Biochemist: The target is an SRPBCC domain-containing protein from Halieaceae, with this sequence: MITEDAVYSDRVAIGAPAKLVWEILLDFERYSEWNGFCPSLENHSLEIGSAVDMMIDLGNGPSRQVEYISRIESERCIAWRMPNRQDDPVHAVRSQYIEPRDEESCIYWTVDEFSGPAMATMMEQLAAAVEAGFNRCAYDLKERAERLYQIHRQET

The starting design is a 66-residue minibinder: MSLAMLMMMFEGLTPEEKEEPQKIVDDYKKKHPDDDDDDDEDDEDYRKFMKELIKLLQEIKERKAQ

Predicted complex (target, then binder):
């Protein structure tokens, strides 16, 4: 969904516990195994203000983007932001949300929220590519989580 | 913003409309020939280049809207 100032993924139902989905999201070293939107991510410390050094693919192949962790709520939300300096033409915050439904299922969705003097121009040109990338991430995460959860259930 | 994202912002422009943006890209790459990663948002030269491209895109779109 694309609004005036935000790009949302679908709200994706995942047949796996919220905790497992959270563990997959934080397992940055394994992003190349599943995440077609963000095939690699490096982060040296999981704390506010630490750098997230990513390769992001919006449909033209991976390119490097560095952002900074801005929010961590265990098993519920992780967010990172562009530098968002006062004179930057676009400010952005990306949030990833997990909403538990029961012990074995949750909803995942992700959103980019934009502002700044060039926001409208950027949204016109990139919002569709960002939406497609976010949905790719969301459905790749679903596939990964449900596959791992099926294996876990077979082993117990 | 990555260089790939910046270049996607010029999609839908005519070849004539892309001439000035492409010159800015070429001038940046000439100044940074050994930089395999042109999208480091902490680099002041990259940040200046990014702002120049975005401003130019806004000017082109304003001309098209008039």
């Amino acid at each position: 969904m694309i609004t005036e100032d935000a790009v949302y993924s679908d709200r994706v139902a995942i047949g796996a516990p919220a905790k497992l989905v959270w563990e997959i999201l934080l397992d940055f070293e394994r992003y190349s195994e599943w995440n077609g939107f963000c095939p690699s991510l490096e982060n040296h410390s999981l704390e506010i203000g630490s750098a997230v050094d990513m390769m992001i693919d919006l449909g033209n192949g991976p390119s490097r983007q560095v952002e900074y962790i801005s929010r961590i709520e265990s098993e519920r939300c992780i967010a990172w932001r562009m530098p968002n300096r006062q004179d930057d033409p676009v400010h952005a915050v990306r949030s990833q949300y997990i909403e538990p439904r029961d012990e074995e299922s949750c909803i995942y969705w992700t959103v980019d929220e934009f502002s700044g003097p060039a926001m409208a121009t950027m949204m016109e040109q990139l919002a569709a590519a960002v939406e497609a990338g976010f949905n790719r991430c969301a459905y790749d995460l679903k596939e990964r989580a449900e596959r791992l959860y099926q294996i876990h259930r077979q082993e117990t | 913003m990555s260089l790939a994202m910046l270049m996607m912002m010029f999609e839908g422009l005519t070849p004539e409309e892309k001439e000035e943006p492409q010159k800015i890209v070429d001038d940046y790459k000439k100044k940074h020939p050994d930089d395999d990663d042109d999208d480091d948002e902490d680099d002041e030269d990259y940040r200046k280049f990014m702002k120049e491209l975005i401003k130019l895109l806004q000017e082109i779109k304003e001309r098209k809207a008039q």

How does it sit?

Structural biologist: All structures here are modelled, so every binding effect is a prediction rather than a measurement. The binder's M1, M5, M8 and M9 gather around target L58, M122 and L126. On its third helix, R47 and K51 pair with target D88 and D87, I54 rests on target P89, and K61 pairs with target E124.

Biochemist: Can M1F+S2T be regarded as beneficial for predicted binding?

Structural biologist: No, it is detrimental. In the parent, our best design so far, M1 touches target L126 and S2 hydrogen-bonds to target S63. The variant has no reliable placement, so the contacts cannot explain the loss.

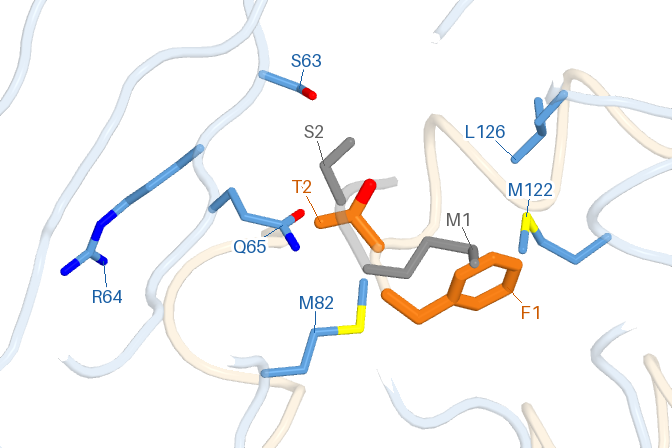
M1F+S2T near target S63, M82 and L126, with old side chains gray, new ones orange and target residues blue. Each close-up shows one of several predicted models, with close polar atoms joined by dashes; the text goes by what most predictions agree on, which may be fewer bonds.

Biochemist: Is A4I+K61I predicted to strengthen or weaken binding?

Structural biologist: To weaken it greatly, leaving no dependable pose. A4 only grazes target S63, whereas K61 forms a salt bridge with target E124. Isoleucine cannot make that bridge, though either substitution could be responsible.

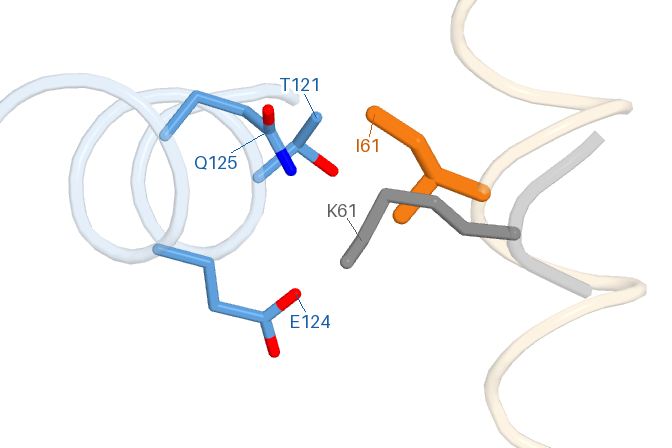
K61I beside target T121, E124 and Q125.

Biochemist: In which direction does M1F+A4P+I54F push predicted binding?

Structural biologist: Upward, making this the new parent. F1 reaches beyond target L126 to M82, V90 and M122, while F54 adds target V90, A118 and M122 to the P89 contact. P4 rests on target S63, its backbone hydrogen-bonding to target N60. The rings plausibly fill a shared hydrophobic patch, but M1F also appeared in a losing variant, so its partners matter.

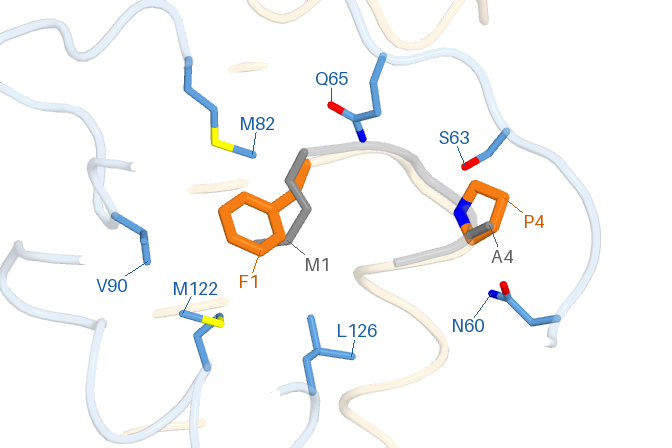
M1F+A4P with target N60, S63, M82, V90, M122 and L126.

Biochemist: Characterise the predicted effect of R47H+F54H.

Structural biologist: Strongly unfavourable, and the placement becomes uncertain. R47 bridges target D87 and D88, and F54 covers hydrophobic side chains. Histidine, mostly uncharged yet polar, probably suits neither role.

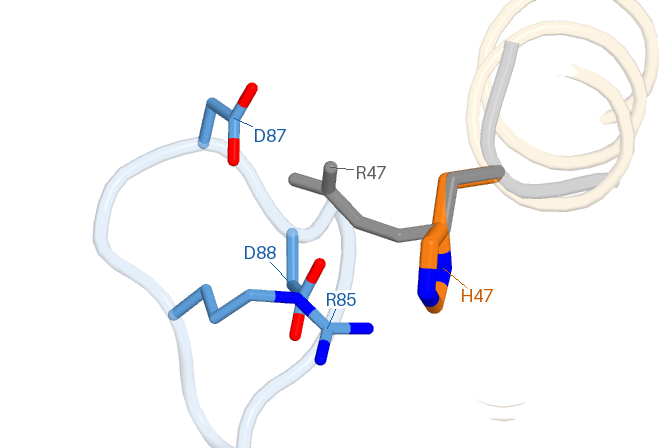
R47H overlaid on the parent's pose, near target R85, D87 and D88.

Biochemist: What happens to predicted binding if we go with F1N+R47K?

Structural biologist: It gets much weaker, with no trustworthy pose. Asparagine offers little to the nonpolar target residues around F1, such as M82 and V90. Lysine keeps the charge of R47 but may not span both target aspartates.

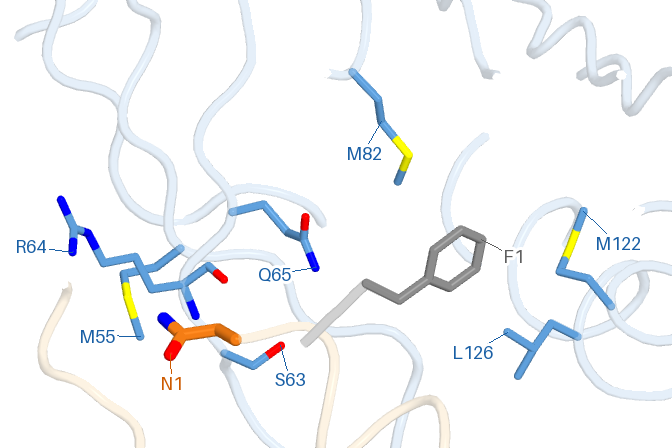
F1N overlaid on the parent's pose, near target M82, M122 and L126.

Biochemist: Would M5T+R47L be expected to help?

Structural biologist: No, it is highly detrimental, and the model cannot settle on a pose. M5 lies against target I56, L58 and Q65, which short threonine may not reach. Leucine at 47 cannot form salt bridges.

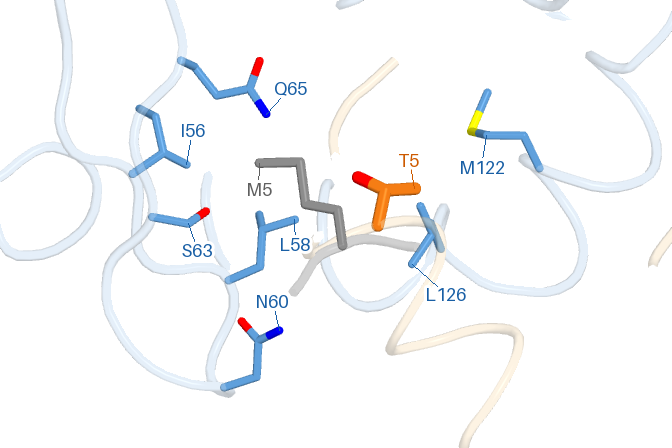
M5T overlaid on the parent's pose, near target I56, L58 and Q65.

Biochemist: Does F1Y+M50F strengthen or weaken predicted binding?

Structural biologist: It weakens it sharply, without a convincing pose. Tyrosine adds a hydroxyl where F1 meets nonpolar side chains, and a rigid ring replaces the flexible M50 on target P89. Buried polarity or crowding might be the problem.

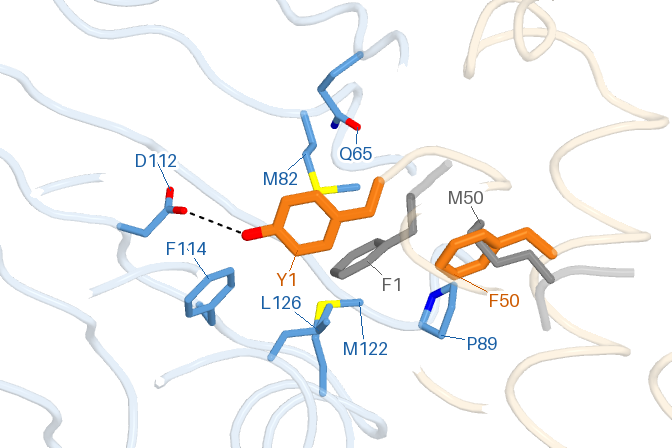
F1Y+M50F near target M82, P89, F114 and M122.

Biochemist: Which way does M5T+K51M move predicted binding?

Structural biologist: Far downward, again with uncertain placement. Methionine could cover target P89 as K51 does, but cannot keep its salt bridge to target D87. M5T has now lost twice, though never alone.

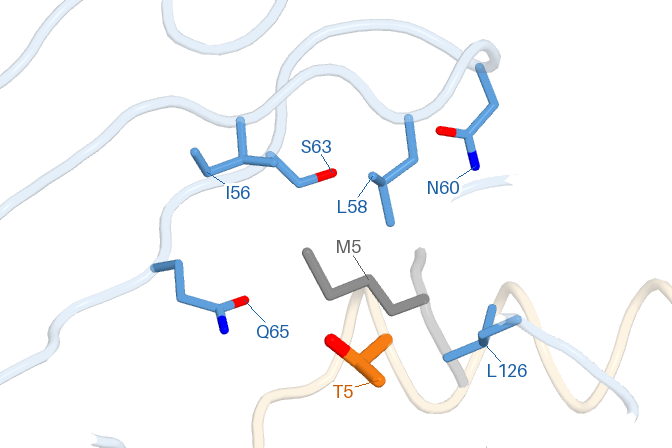
M5T beside target I56, L58 and Q65.

Biochemist: How would you characterise E11F+K51E+K61Y?

Structural biologist: Very unfavourable for predicted binding, with no reliable pose. In this parent, E11 and K61 only brush the target around Q125. K51E puts a negative charge beside target D87, so repulsion is a reasonable suspect.

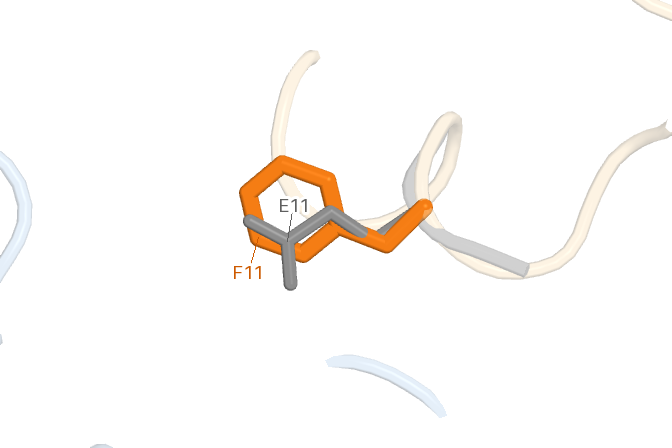
E11F overlaid on the parent's pose, with no target residue close enough to draw.

Biochemist: What if we go with E41Q+Q58K?

Structural biologist: Predicted binding improves, and both carry forward. Position 41 trades a hydrogen bond with target R85 for one to the backbone of target R64. K58 keeps the bond to target P117's backbone and the T121 contact, but leaves A118. The binder's M9, E11 and K61 gain hydrogen bonds to target Q125, so the benefit may be distributed.

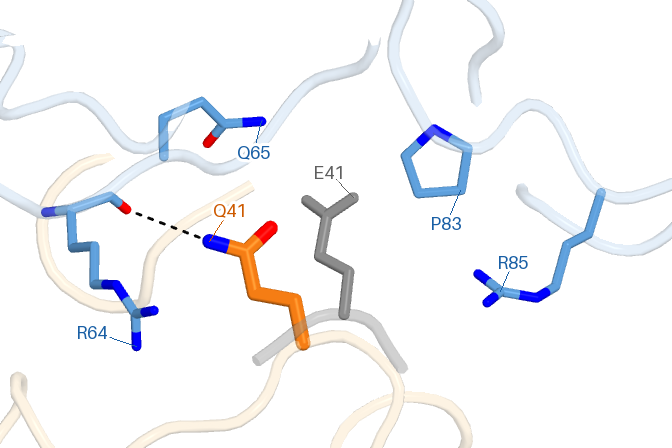
E41Q near target R64, Q65, P83 and R85.

Biochemist: Can M8Q+D39P+K61L be regarded as beneficial?

Structural biologist: Yes, predicted binding improves, giving a new parent. Q8 keeps methionine's contact with target L126 and hydrogen-bonds to target L58's backbone, suggesting an amide suits this spot. L61 gives up the hydrogen bond to target Q125 but lies against it and E124. D39 only grazed target R64, and P39 makes no lasting contact. Binder E11 shifts its bond to target N60.

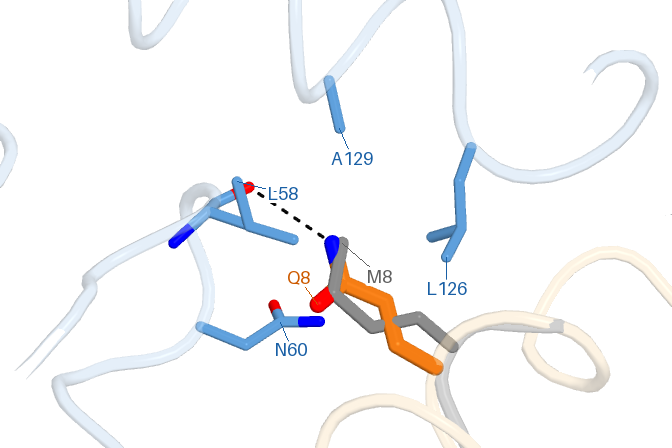
M8Q with target L58, N60, L126 and A129.

Biochemist: Is F1M+L61Q predicted to strengthen or weaken binding?

Structural biologist: To weaken it considerably. M1 keeps target V90 and M122 but loses M82 and L126, and binder M5 slips off target I56 and L58. Q61 gains a hydrogen bond to target Q125, apparently too little to offset the lost hydrophobic packing.

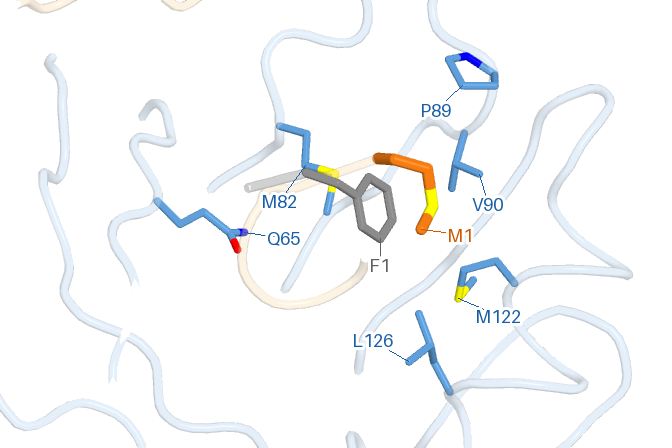
F1M among target M82, V90, M122 and L126.

Biochemist: In which direction does L57F+K58R push predicted binding?

Structural biologist: Downward. L57 sits against target T121 and Q125, while the larger F57 merely grazes T121, suggesting a poorer fit. R58 improves on lysine's now faint T121 contact and bonds to target P117's backbone, yet the pair still loses.

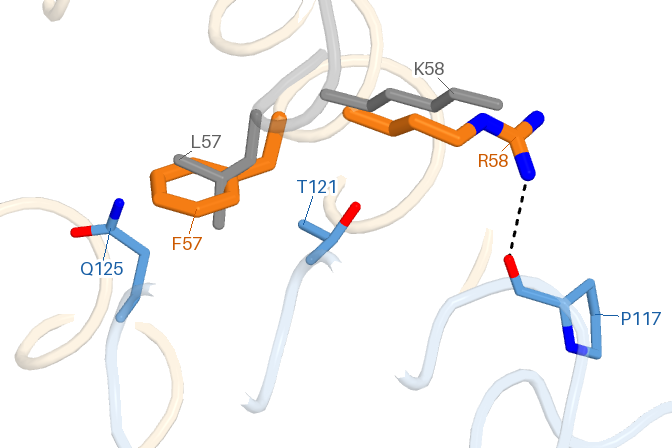
L57F+K58R near target P117, T121 and Q125.

Biochemist: Characterise the predicted effect of Y28F+E52K+L57V.

Structural biologist: Strongly unfavourable, with no dependable pose. Valine may be too short to replace L57 against target T121 and Q125. Y28 and E52 have no persistent target contacts, but changing them could disturb the binder's fold.

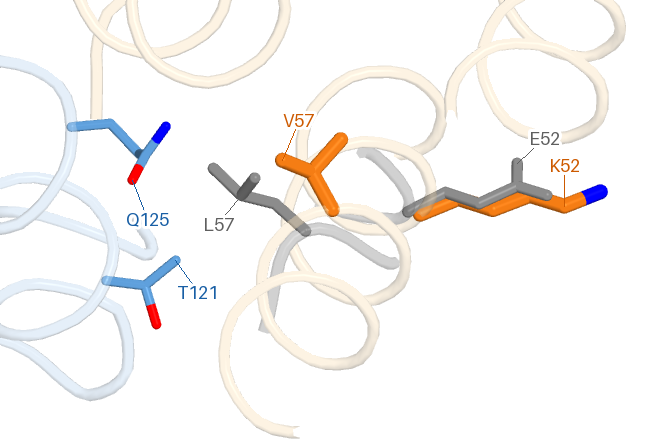
L57V and E52K overlaid on the parent's pose, with target T121 and Q125.

Biochemist: What happens with Q8Y+L61R?

Structural biologist: Predicted binding gets much weaker. Y8 keeps the bond to target L58's backbone and the L126 contact, adding N60 and A129. R61 retains target Q125 but loses E124. Binder M9 and E11 lose their hydrogen bonds to target Q125 and N60, so the bulkier residues may displace useful neighbours.

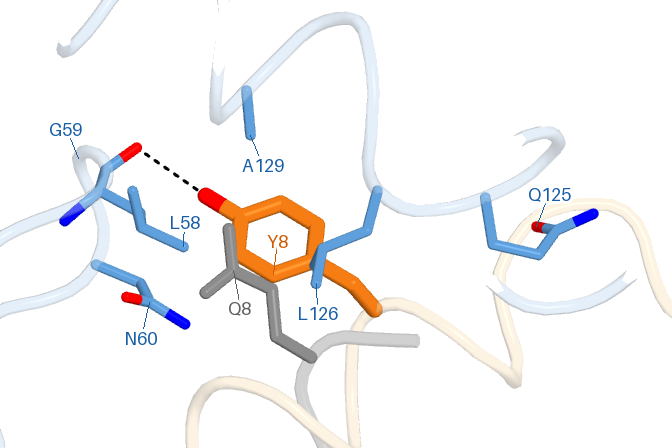
Q8Y near target L58, N60, L126 and A129.

Biochemist: Is D35T+F49L expected to be beneficial?

Structural biologist: Yes, and it becomes the parent. Neither position touches the target steadily, before or after. Elsewhere, binder S2 gains a hydrogen bond to target Q65, and Q41 bonds to target Y68 and the V66 backbone. The effect is presumably indirect, perhaps through the binder's shape.

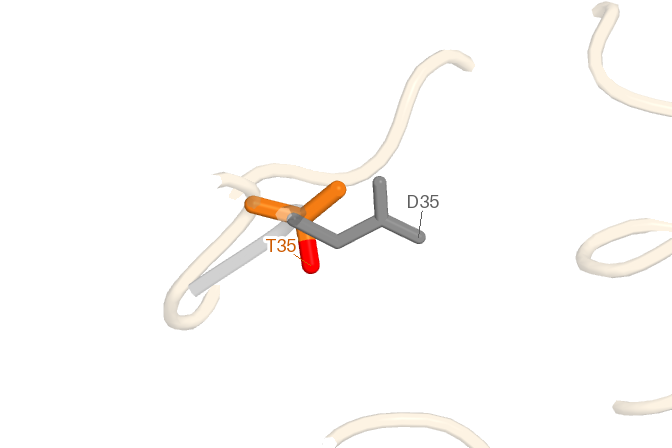
D35T, with no target residue close enough to draw.

Biochemist: Does K51I+K58R+L61M strengthen or weaken predicted binding?

Structural biologist: It weakens it. I51 keeps target P89 but forfeits the D87 salt bridge, a likely cost, and the recent bonds to target Q65 and Y68 disappear. R58 only skims target T121, as lysine does, while M61 adds target E124 to the Q125 contact.

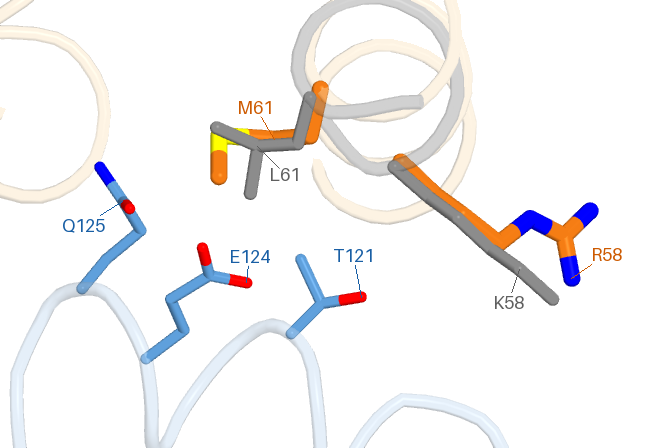
K58R+L61M beside target T121, E124 and Q125.

Biochemist: Where does F54I+K58V push predicted binding?

Structural biologist: Steeply downward. I54 holds target P89 and M122 but loses V90 and A118. V58 settles on target A118 and T121, while binder Q8 loses target L58 and L126. Contact at 58 apparently does not substitute for the ring at 54.

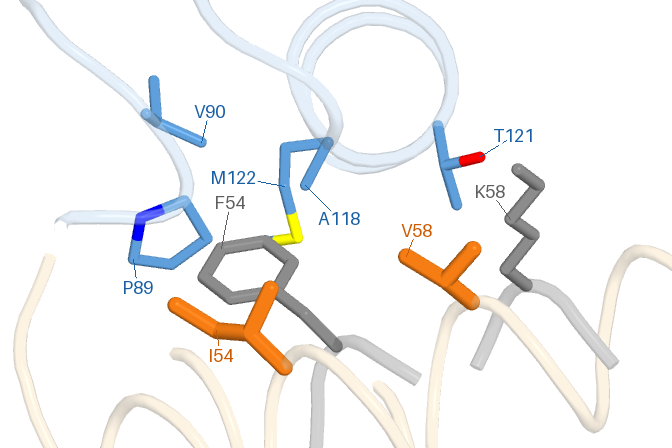
F54I+K58V with target P89, V90, A118, T121 and M122.

Biochemist: Characterise the predicted effect of F1T+R47Q.

Structural biologist: Highly unfavourable. T1 only brushes target Q65 and M82, abandoning most of phenylalanine's patch. Q47 still lies against target R85 but loses the salt bridges to D87 and D88. Both losses probably contribute.

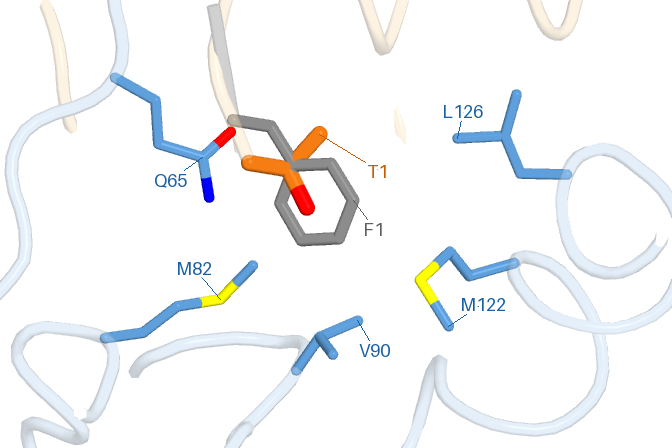
F1T near target Q65, M82, V90, M122 and L126.

Biochemist: Which design is best overall?

Structural biologist: The one carrying M1F+A4P+M8Q+D35T+D39P+E41Q+F49L+I54F+Q58K+K61L. It is predicted to bind far better than the start, with a confidently modelled interface: FSLPMLMQMFEGLTPEEKEEPQKIVDDYKKKHPDTDDDPDQDDEDYRKLMKELFKLLKEILERKAQ

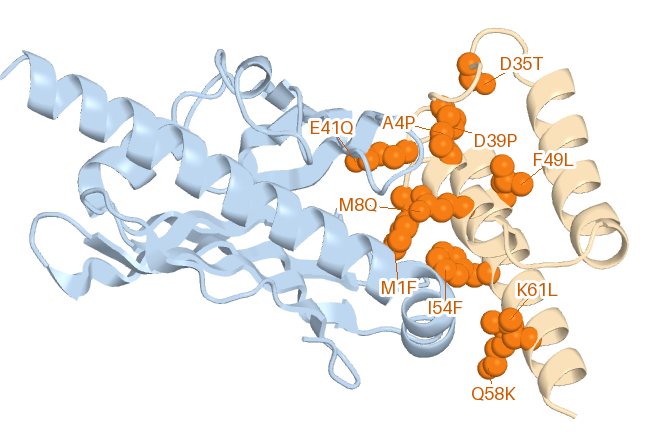
The final complex, with the target pale blue, the binder pale orange and side chains that differ from the start as orange spheres.

Biochemist: So what does this target want from a binder?

Structural biologist: Substitutions always came in groups, so individual preferences are inferences. The predictions favour phenylalanines at binder positions 1 and 54, sharing target V90 and M122. Around them, methionines at 5, 9 and 50 and leucines at 57 and 61 supply flexible nonpolar packing. R47 and K51 provide positive charge for target D87 and D88, while S2, Q8, E11 and Q41 hydrogen-bond along the target's strands and loops.

They argue against smaller or more polar residues at 1 and 54, shortening 5, resizing 57, and replacing R47 or K51. Extra bulk at 8 or 58 brought no predicted gain in the combinations tried, even where it added contacts.